The surface this binder covers, on a protein from Mycena kentingensis annotated as a glycopeptide, is made mostly of loops and strands. It includes a glycine-rich loop bearing a valine, a polar stretch of serine, threonine and glutamine, and a nearby phenylalanine and glutamate.

The target sequence is: MASLLIPILLLAARTAFAETHTITFVNNCGAGSIPQLIHGDSVLSTGQPYTVQGKFPNARAYLQQGTKCLFNGENCTVVEITLQNATPGVGDGSSVNLSLIPPLAYNVKTSFRYTKGCSSGATCGDPNCNTAFHISTDTFTQVACQEPDNSIEITFC

The starting minibinder, 81 residues long, is: GMKFIAVKIDDDGVEEILLDSLEDLEEFIEEVDDMESYSVYPEDPEGDNVVEFEGQTFDLSDEDDKVRFNVLLKKLKREMQ

In silico complex, binder last:
Amino acid sequence: MASLLIPILLLAARTAFAETHTITFVNNCGAGSIPQLIHGDSVLSTGQPYTVQGKFPNARAYLQQGTKCLFNGENCTVVEITLQNATPGVGDGSSVNLSLIPPLAYNVKTSFRYTKGCSSGATCGDPNCNTAFHISTDTFTQVACQEPDNSIEITFC
Amino acid sequence: GMKFIAVKIDDDGVEEILLDSLEDLEEFIEEVDDMESYSVYPEDPEGDNVVEFEGQTFDLSDEDDKVRFNVLLKKLKREMQ
């Protein structure tokens, strides 16, 4: 009877967990404003929580107000989002930042924070905030998190 | 000077490229089409891994700084294109 081998394999399989990340939104900017979560050419959320299995690189979030923003967040404050579990030593872990690099521009107070894994974040409350990229070398504005399966909450206003 | 590894991890495996200097890293960034697919880290993890780049100082023994450094490399590549 091969029962000892089968229980050992099942125990090993039970300790494996799939990578997961969740983005949530809090919109305090009033009726008619609509969060946008963009990845590539897709709108993944208009305010609903969004959960991804696996790596989630190069997403964008912003608040649409009428026709203010273009599809990639042009004319609006953008949260640039990469959520992925790190390979130790490689530098491929999660990073989130606020950006105002033209053609992006300030529209509303925008914040984010990690809600799982880490608790760090940033807020940009005016067009001259020092918490957002204004040029590509403003790397001090990046908020990294090396904890696995991390999540963020994005707050508008 | 400091040496770097550029790594690309995909379904087919791991590609590692040794870069012998910061100058070689800069040339790599200019030449590669898909910088987004690579991550760059110090070849010797126990070395003095402080680098001056684009007027900034990064401590590449710090995991958060390593991520920040990699984001900068990708932003600079996007500006070249």

All structures and binding effects here are computed rather than measured, so they may be mistaken.

The binder lays its second helix across this surface. At one end, its E63, D64, K66 and V67 meet the target's G89–G93 loop, A144 and Q146. In the middle, its R68, V71 and L72 cover target T137, T139 and Q142, with Q56 reaching in from the binder's fifth strand. At the far end, its K75 and E79 face target E80, F133 and S136. Each trial alters the baseline, the best binder so far.

Trial 1 changes V to Q at position 7, N to D at 70 and L to M at 72, and the design is predicted to bind more weakly. Positions 7 and 70 only graze the glycine-rich loop before and after, and methionine covers target T137 and T139 as leucine does. Binder V71 leaves target Q142, but contacts appear elsewhere, and no single culprit emerges.

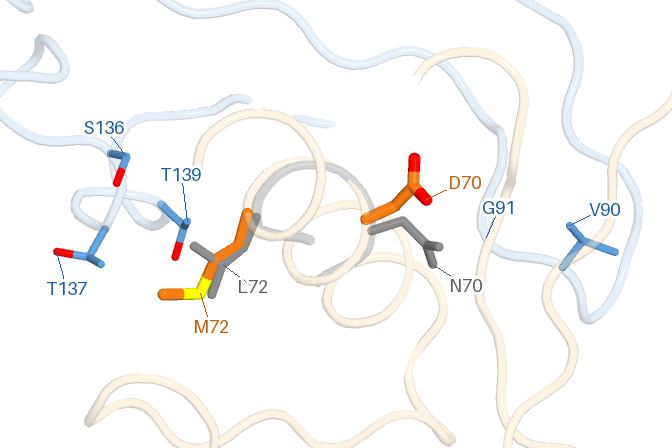
L to M at position 72 and N to D at 70, with old side chains gray, new ones orange, and target V90, G91, S136, T137 and T139 blue. Here and below, any dashes link polar atoms that lie close in one sampled model; the text counts only contacts that most of the models share.

Trial 2 combines E to D at position 63, K to S at 66 and L to M at 72. Predicted binding is far weaker, and the binder cannot be placed reliably. In the baseline, E63 reaches target Q146, while K66 lies along the glycine-rich loop and hydrogen-bonds to the backbone of target G89. Shorter side chains may fail to span those gaps.

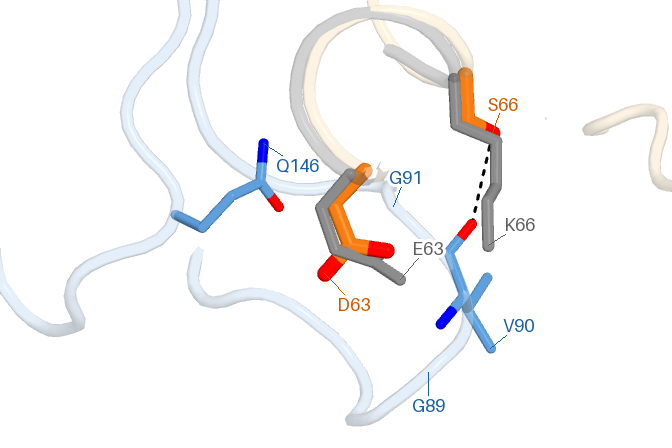
E to D at position 63 and K to S at 66, with target G89, V90, G91 and Q146.

In trial 3, R to I at position 78 leaves predicted binding about the same, so the baseline stands. This arginine, late in the second helix, only brushes target N58, and isoleucine finds no lasting partner, suggesting there is little to lose here.

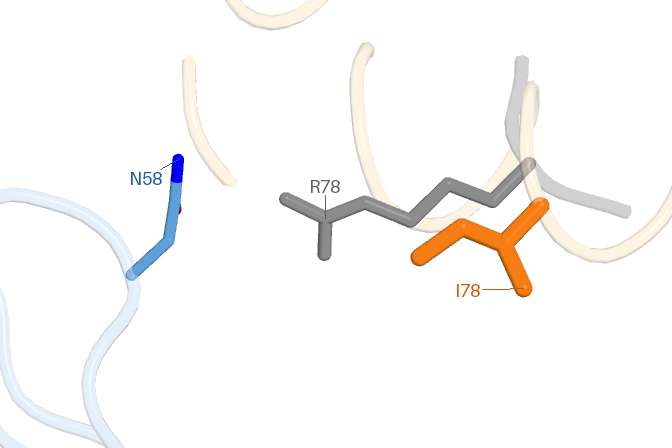
R to I at position 78, beside target N58.

Trial 4 makes E to S at position 23 and Y to K at 41. The pair is predicted to bind more tightly and becomes the baseline. Position 23, in the first helix, has no persistent target contact either way. On the third strand, K41 keeps the tyrosine's contact with target V90 but not G89, while binder S39 gains contact with that valine and K66 loses it. These small shifts do not show which substitution matters.

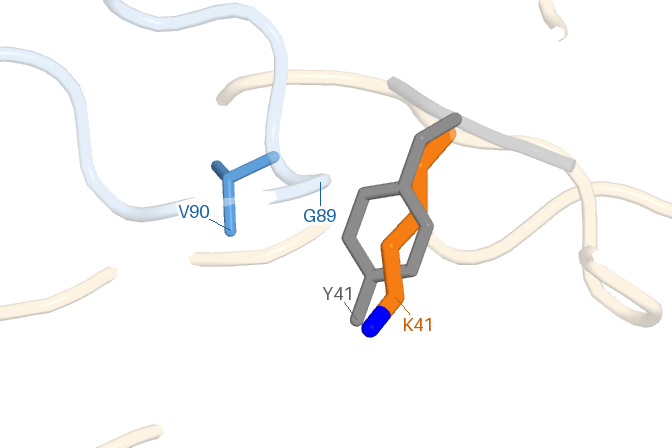
Y to K at position 41, beside target G89 and V90.

With K to Y at position 66 and R to Y at 68, trial 5 is predicted to bind far more weakly. No dependable arrangement of the complex emerges. The original helix residues hydrogen-bond to the target backbone at G89 and Q142, respectively, and stiff rings are probably poor replacements for long, flexible donors.

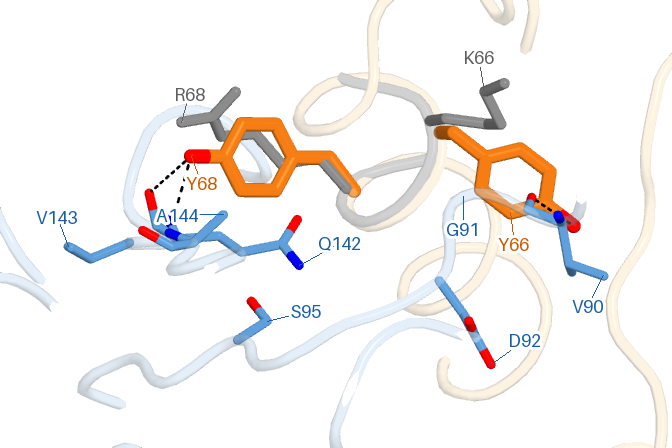
K to Y at position 66 and R to Y at 68, with target residues including V90, G91 and Q142.

Trial 6 brings V to H at position 67 and N to R at 70, and predicted binding weakens. Both helix residues gain hydrogen bonds, histidine to target Q146 and arginine to the backbone of target G91. However, binder D64 gives up target A144 and Q146 for Q142, so the new bonds may come at the expense of a better existing arrangement.

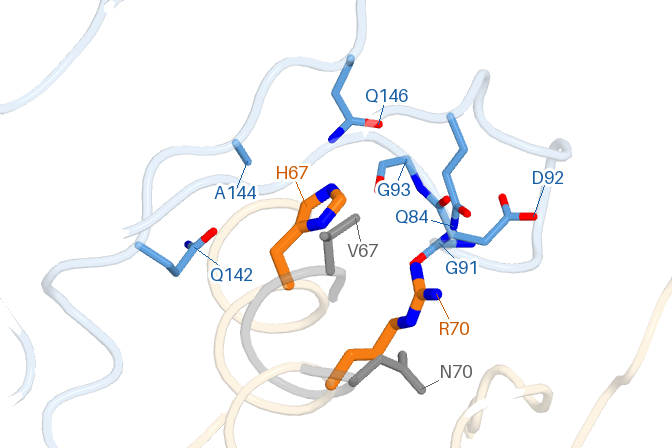
V to H at position 67 and N to R at 70, with target residues including G91, D92, A144 and Q146.

D to W at position 64, in trial 7, gives a design predicted to bind much more weakly. The indole spreads across target Q142, V143 and A144, but the aspartate's hydrogen bond to target Q146 disappears. This spot early in the helix seems to value a small polar partner over broader coverage.

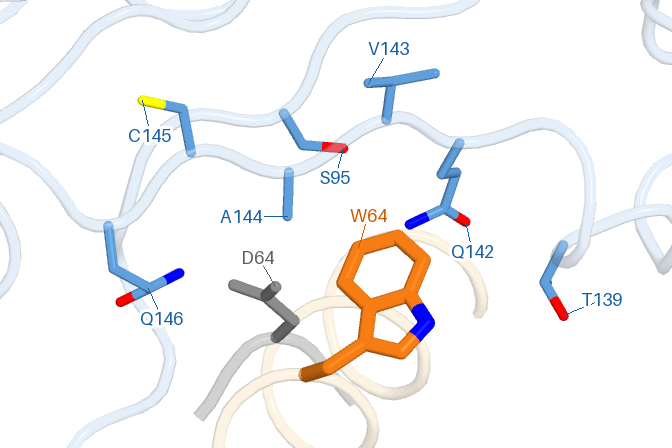
D to W at position 64, with target residues including Q142, V143, A144 and Q146.

Trial 8 changes L to F at position 72, is predicted to bind more tightly, and is carried forward. The ring rests on the same target threonines, T137 and T139, perhaps covering their methyl groups more fully. Farther along the helix, binder E63 gains a hydrogen bond to the backbone of target G89, and binder V67 reaches target S94 and Q146, so the helix may also settle differently.

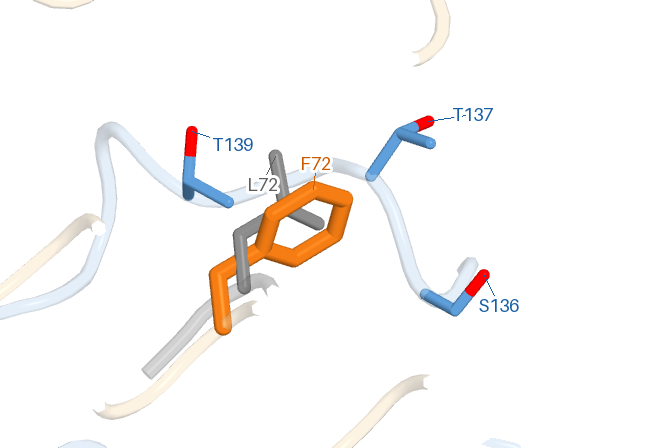
L to F at position 72, beside target S136, T137 and T139.

Trial 9 pairs K to Y at position 41 with F to Y at 58, and weaker binding is predicted. The restored Y41 sits against target V90. On the fifth strand, Y58 hydrogen-bonds to target T139 where phenylalanine simply rested, while binder Q56 loses its own bond to that threonine. The hydroxyl may merely displace an existing partner, though the two substitutions cannot be separated.

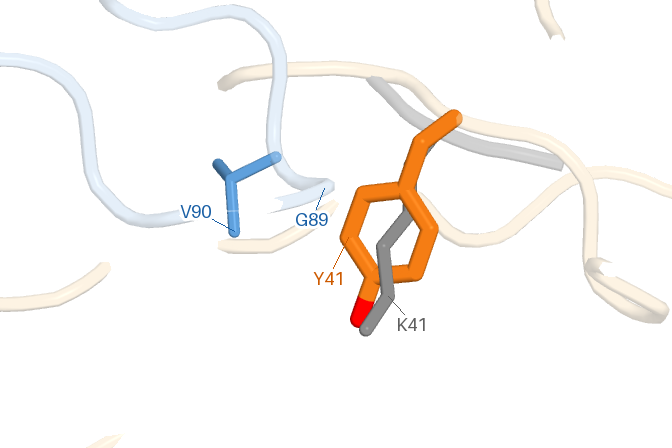
K to Y at position 41, beside target G89 and V90.

In trial 10, E to D at position 63 and R to H at 68 yield a binder predicted to bind far more weakly. Histidine retains the backbone hydrogen bond with target Q142 and adds contact with V143 and A144. But the shorter D63 no longer bonds to the backbone of target G89, nor does binder K66, which plausibly loosens the hold on that loop.

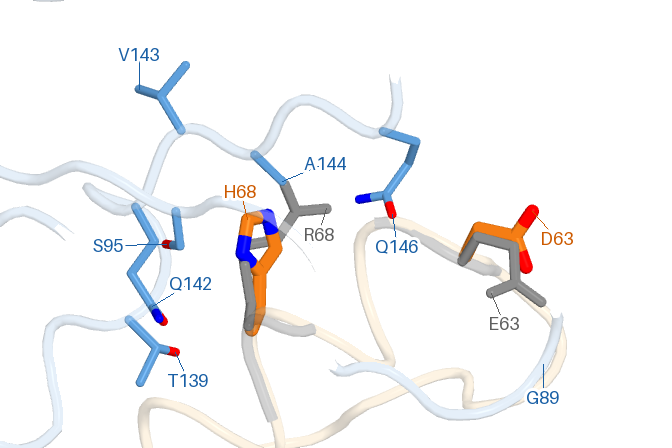
E to D at position 63 and R to H at 68, with target residues including G89, Q142 and Q146.

Trial 11 makes E to R at position 30, F to L at 72 and E to A at 79. It is predicted to bind more weakly. Position 30, in the first helix, stays off the interface, and alanine drops a faint contact with target S136. Leucine still covers both threonines, but binder V67 loses the contacts gained in trial 8, consistent with undoing that step.

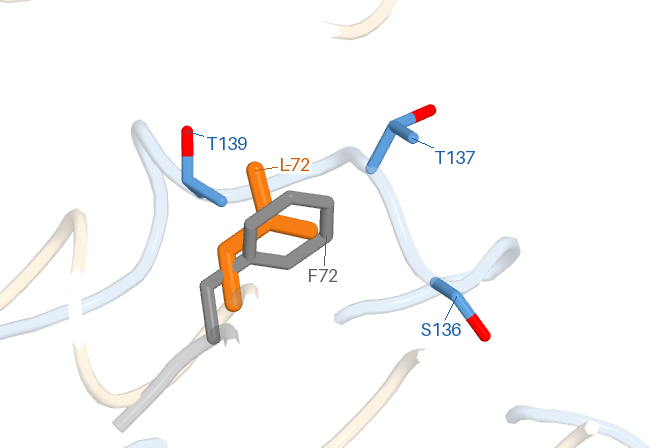
F to L at position 72, beside target S136, T137 and T139.

For trial 12, E to Q at position 36 and V to Y at 67, the prediction is much weaker binding, with no trustworthy placement of the binder. E36, in a binder loop, only skims target N58, whereas V67 nestles against target G91, G93, S94 and Q146. Contact with glycines implies a close approach to the backbone, probably leaving too little room for tyrosine.

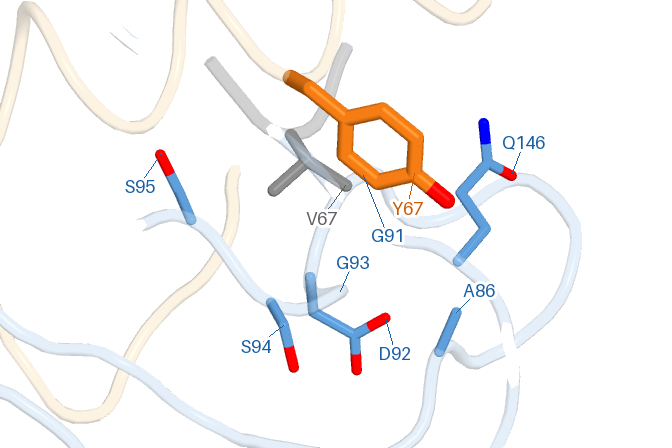
V to Y at position 67, with target residues including G91, G93, S94 and Q146.

Trial 13, D to E at position 65, is predicted to bind about as tightly as the baseline and is not kept. Although it lies in the binding helix, neither acid engages the target consistently, and the contacts gained and lost around it appear to balance.

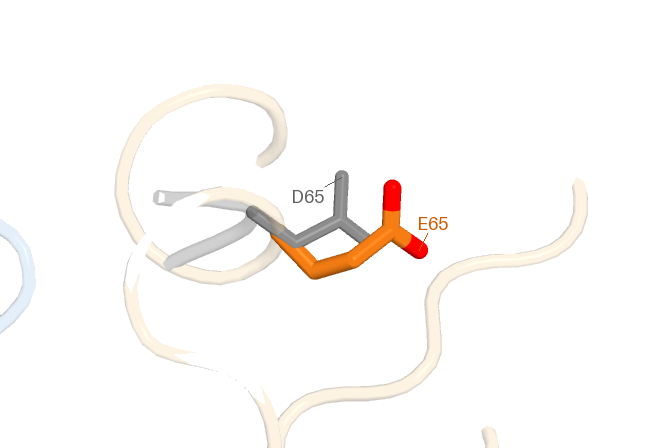
D to E at position 65, with no target residue near enough to draw.

Trial 14 combines D to E at position 65, F to L at 72 and K to F at 75. This design is predicted to bind more tightly, and all three substitutions enter the baseline. E65 remains off the interface, and L72 still covers the threonines. F75 gives up the lysine's salt bridge with target E80, keeps target F133 and S136, and adds I101. Since E65 alone was neutral and leucine earlier trailed phenylalanine at 72, the likeliest explanation is that a ring suits this hydrophobic patch, although F75 is not tried by itself.

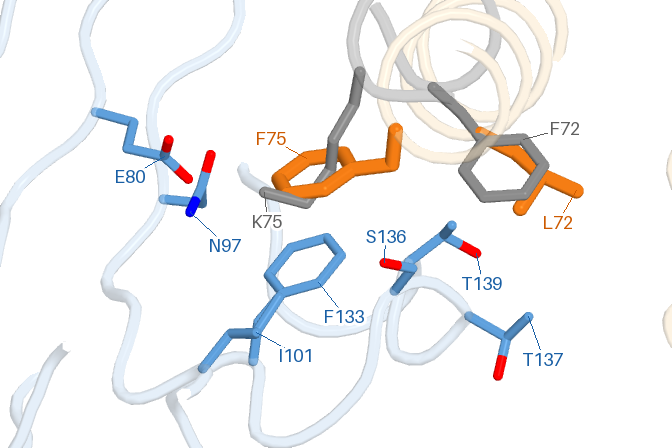
K to F at position 75 and F to L at 72, with target residues including E80, I101, F133 and T137.

Trial 15 changes V to T at position 67 and V to N at 71, and is predicted to bind more weakly. T67 hydrogen-bonds to target Q146 but leaves G91, while N71 bonds to target S95 and Q142. Polar groups must shed water to enter an interface, and these bonds may not repay that cost where valines already fit.

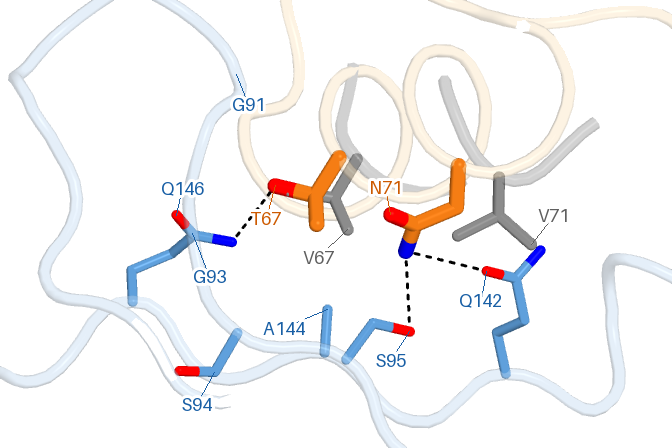
V to T at position 67 and V to N at 71, with target residues including G91, S95, Q142 and Q146.

Q to Y at position 56, in trial 16, weakens predicted binding. From the fifth strand, glutamine hydrogen-bonds to both the backbone of target T137 and to T139, whereas tyrosine just leans on T137. The amide, with its separate donor and acceptor, appears better matched to this polar edge.

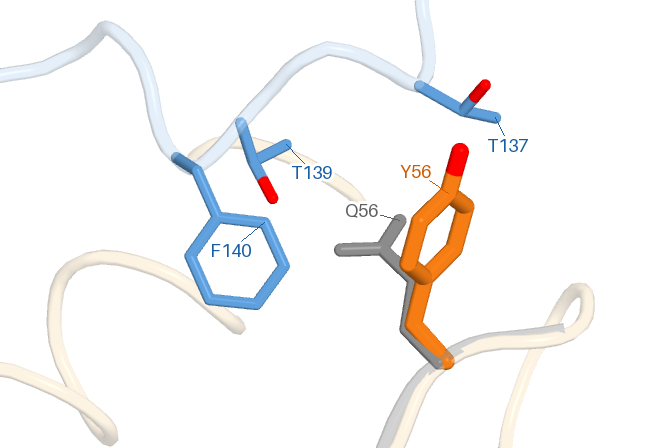
Q to Y at position 56, beside target T137, T139 and F140.

Trial 17 makes E to Q at position 63 and K to E at 66, and the result is predicted to bind more weakly. Q63 stays against target Q146 but loses the bond to G89. E66 bonds to the backbone of target G91 but no longer covers G89 and V90, and binder S39 and K41 also leave that valine. Thinner coverage of the loop is a plausible cause.

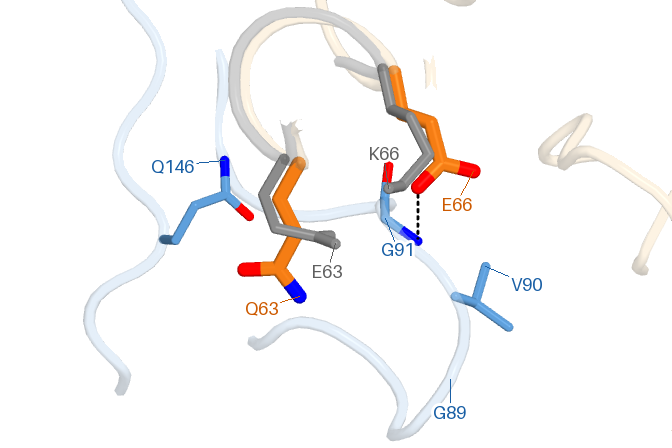
E to Q at position 63 and K to E at 66, with target G89, V90, G91 and Q146.

In trial 18, E to S at position 36 and E to Y at 79 make no clear difference to predicted binding, and neither is kept. Hydrogen bonds to target N58 and S136 go, while the tyrosine lies against target I101 and S136. Either the exchange is even or these peripheral contacts count for little.

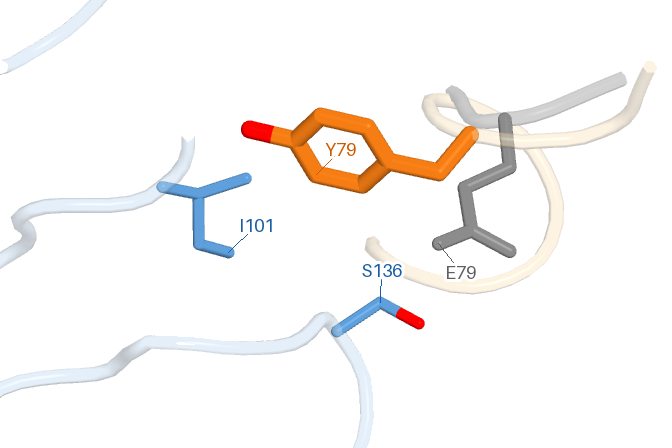
E to Y at position 79, beside target I101 and S136.

Trial 19, V to D at position 71, is predicted to bind far more weakly. Valine rests against target Q142, while aspartate only grazes target F140, and binder K41 and E63 lose their contacts too. A charge in mid-interface with no partner probably unsettles the whole fit.

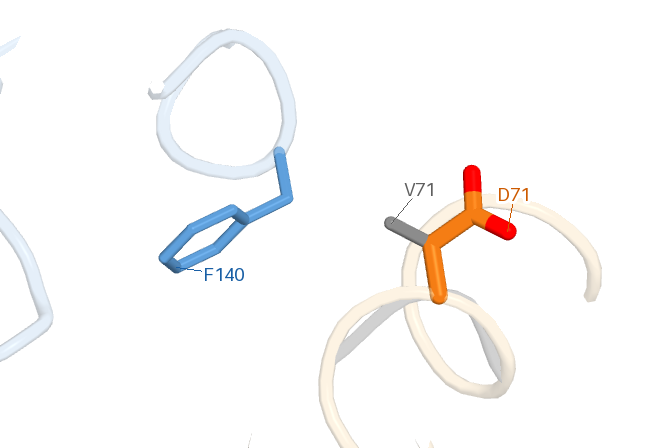
V to D at position 71 near target F140, with the old binder overlaid on the new pose.

The best design overall comes from trial 14 and is predicted to bind far more tightly than the start, in a confidently modelled complex. It carries E to S at position 23, Y to K at 41, D to E at 65 and K to F at 75.

Its sequence is: GMKFIAVKIDDDGVEEILLDSLSDLEEFIEEVDDMESYSVKPEDPEGDNVVEFEGQTFDLSDEDEKVRFNVLLKFLKREMQ

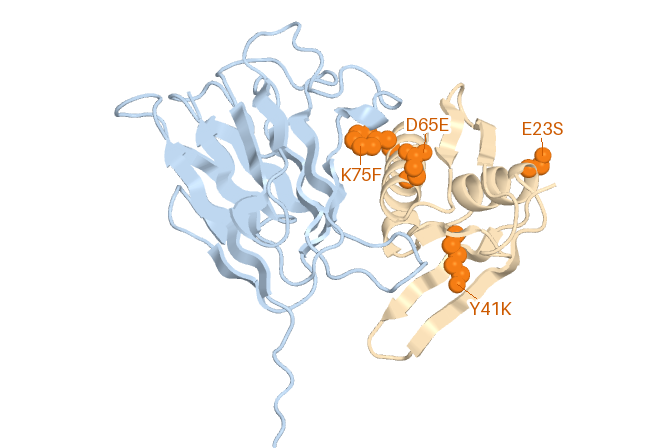
The final complex, with the target pale blue, the binder pale orange, and side chains that differ from the start as orange spheres.

For this target, the predictions favor a helix with a nonpolar contact face bordered by well-placed polar side chains. Binder positions 67 and 71 do best as compact valines, against the target's glycine-rich loop and Q142. Larger hydrophobic groups belong farther along: phenylalanine at 75 against target I101 and F133, and leucine or phenylalanine at 72 over target T137 and T139, with phenylalanine ahead in the direct comparison.

Around that face, the predictions favor binder Q56 bonding to the two target threonines and a small D64 bonding to target Q146. They also favor keeping the binder's long E63 and K66 at the glycine-rich loop, K41 beside target V90 and R68 over target Q142, though these were changed only in combinations. Binder positions 36, 65, 78 and 79 look more forgiving. The things to avoid are bulky rings at 64 and 66 through 68, shorter side chains at 63 and 66, and polar or charged replacements for the central valines, even when they offer new hydrogen bonds.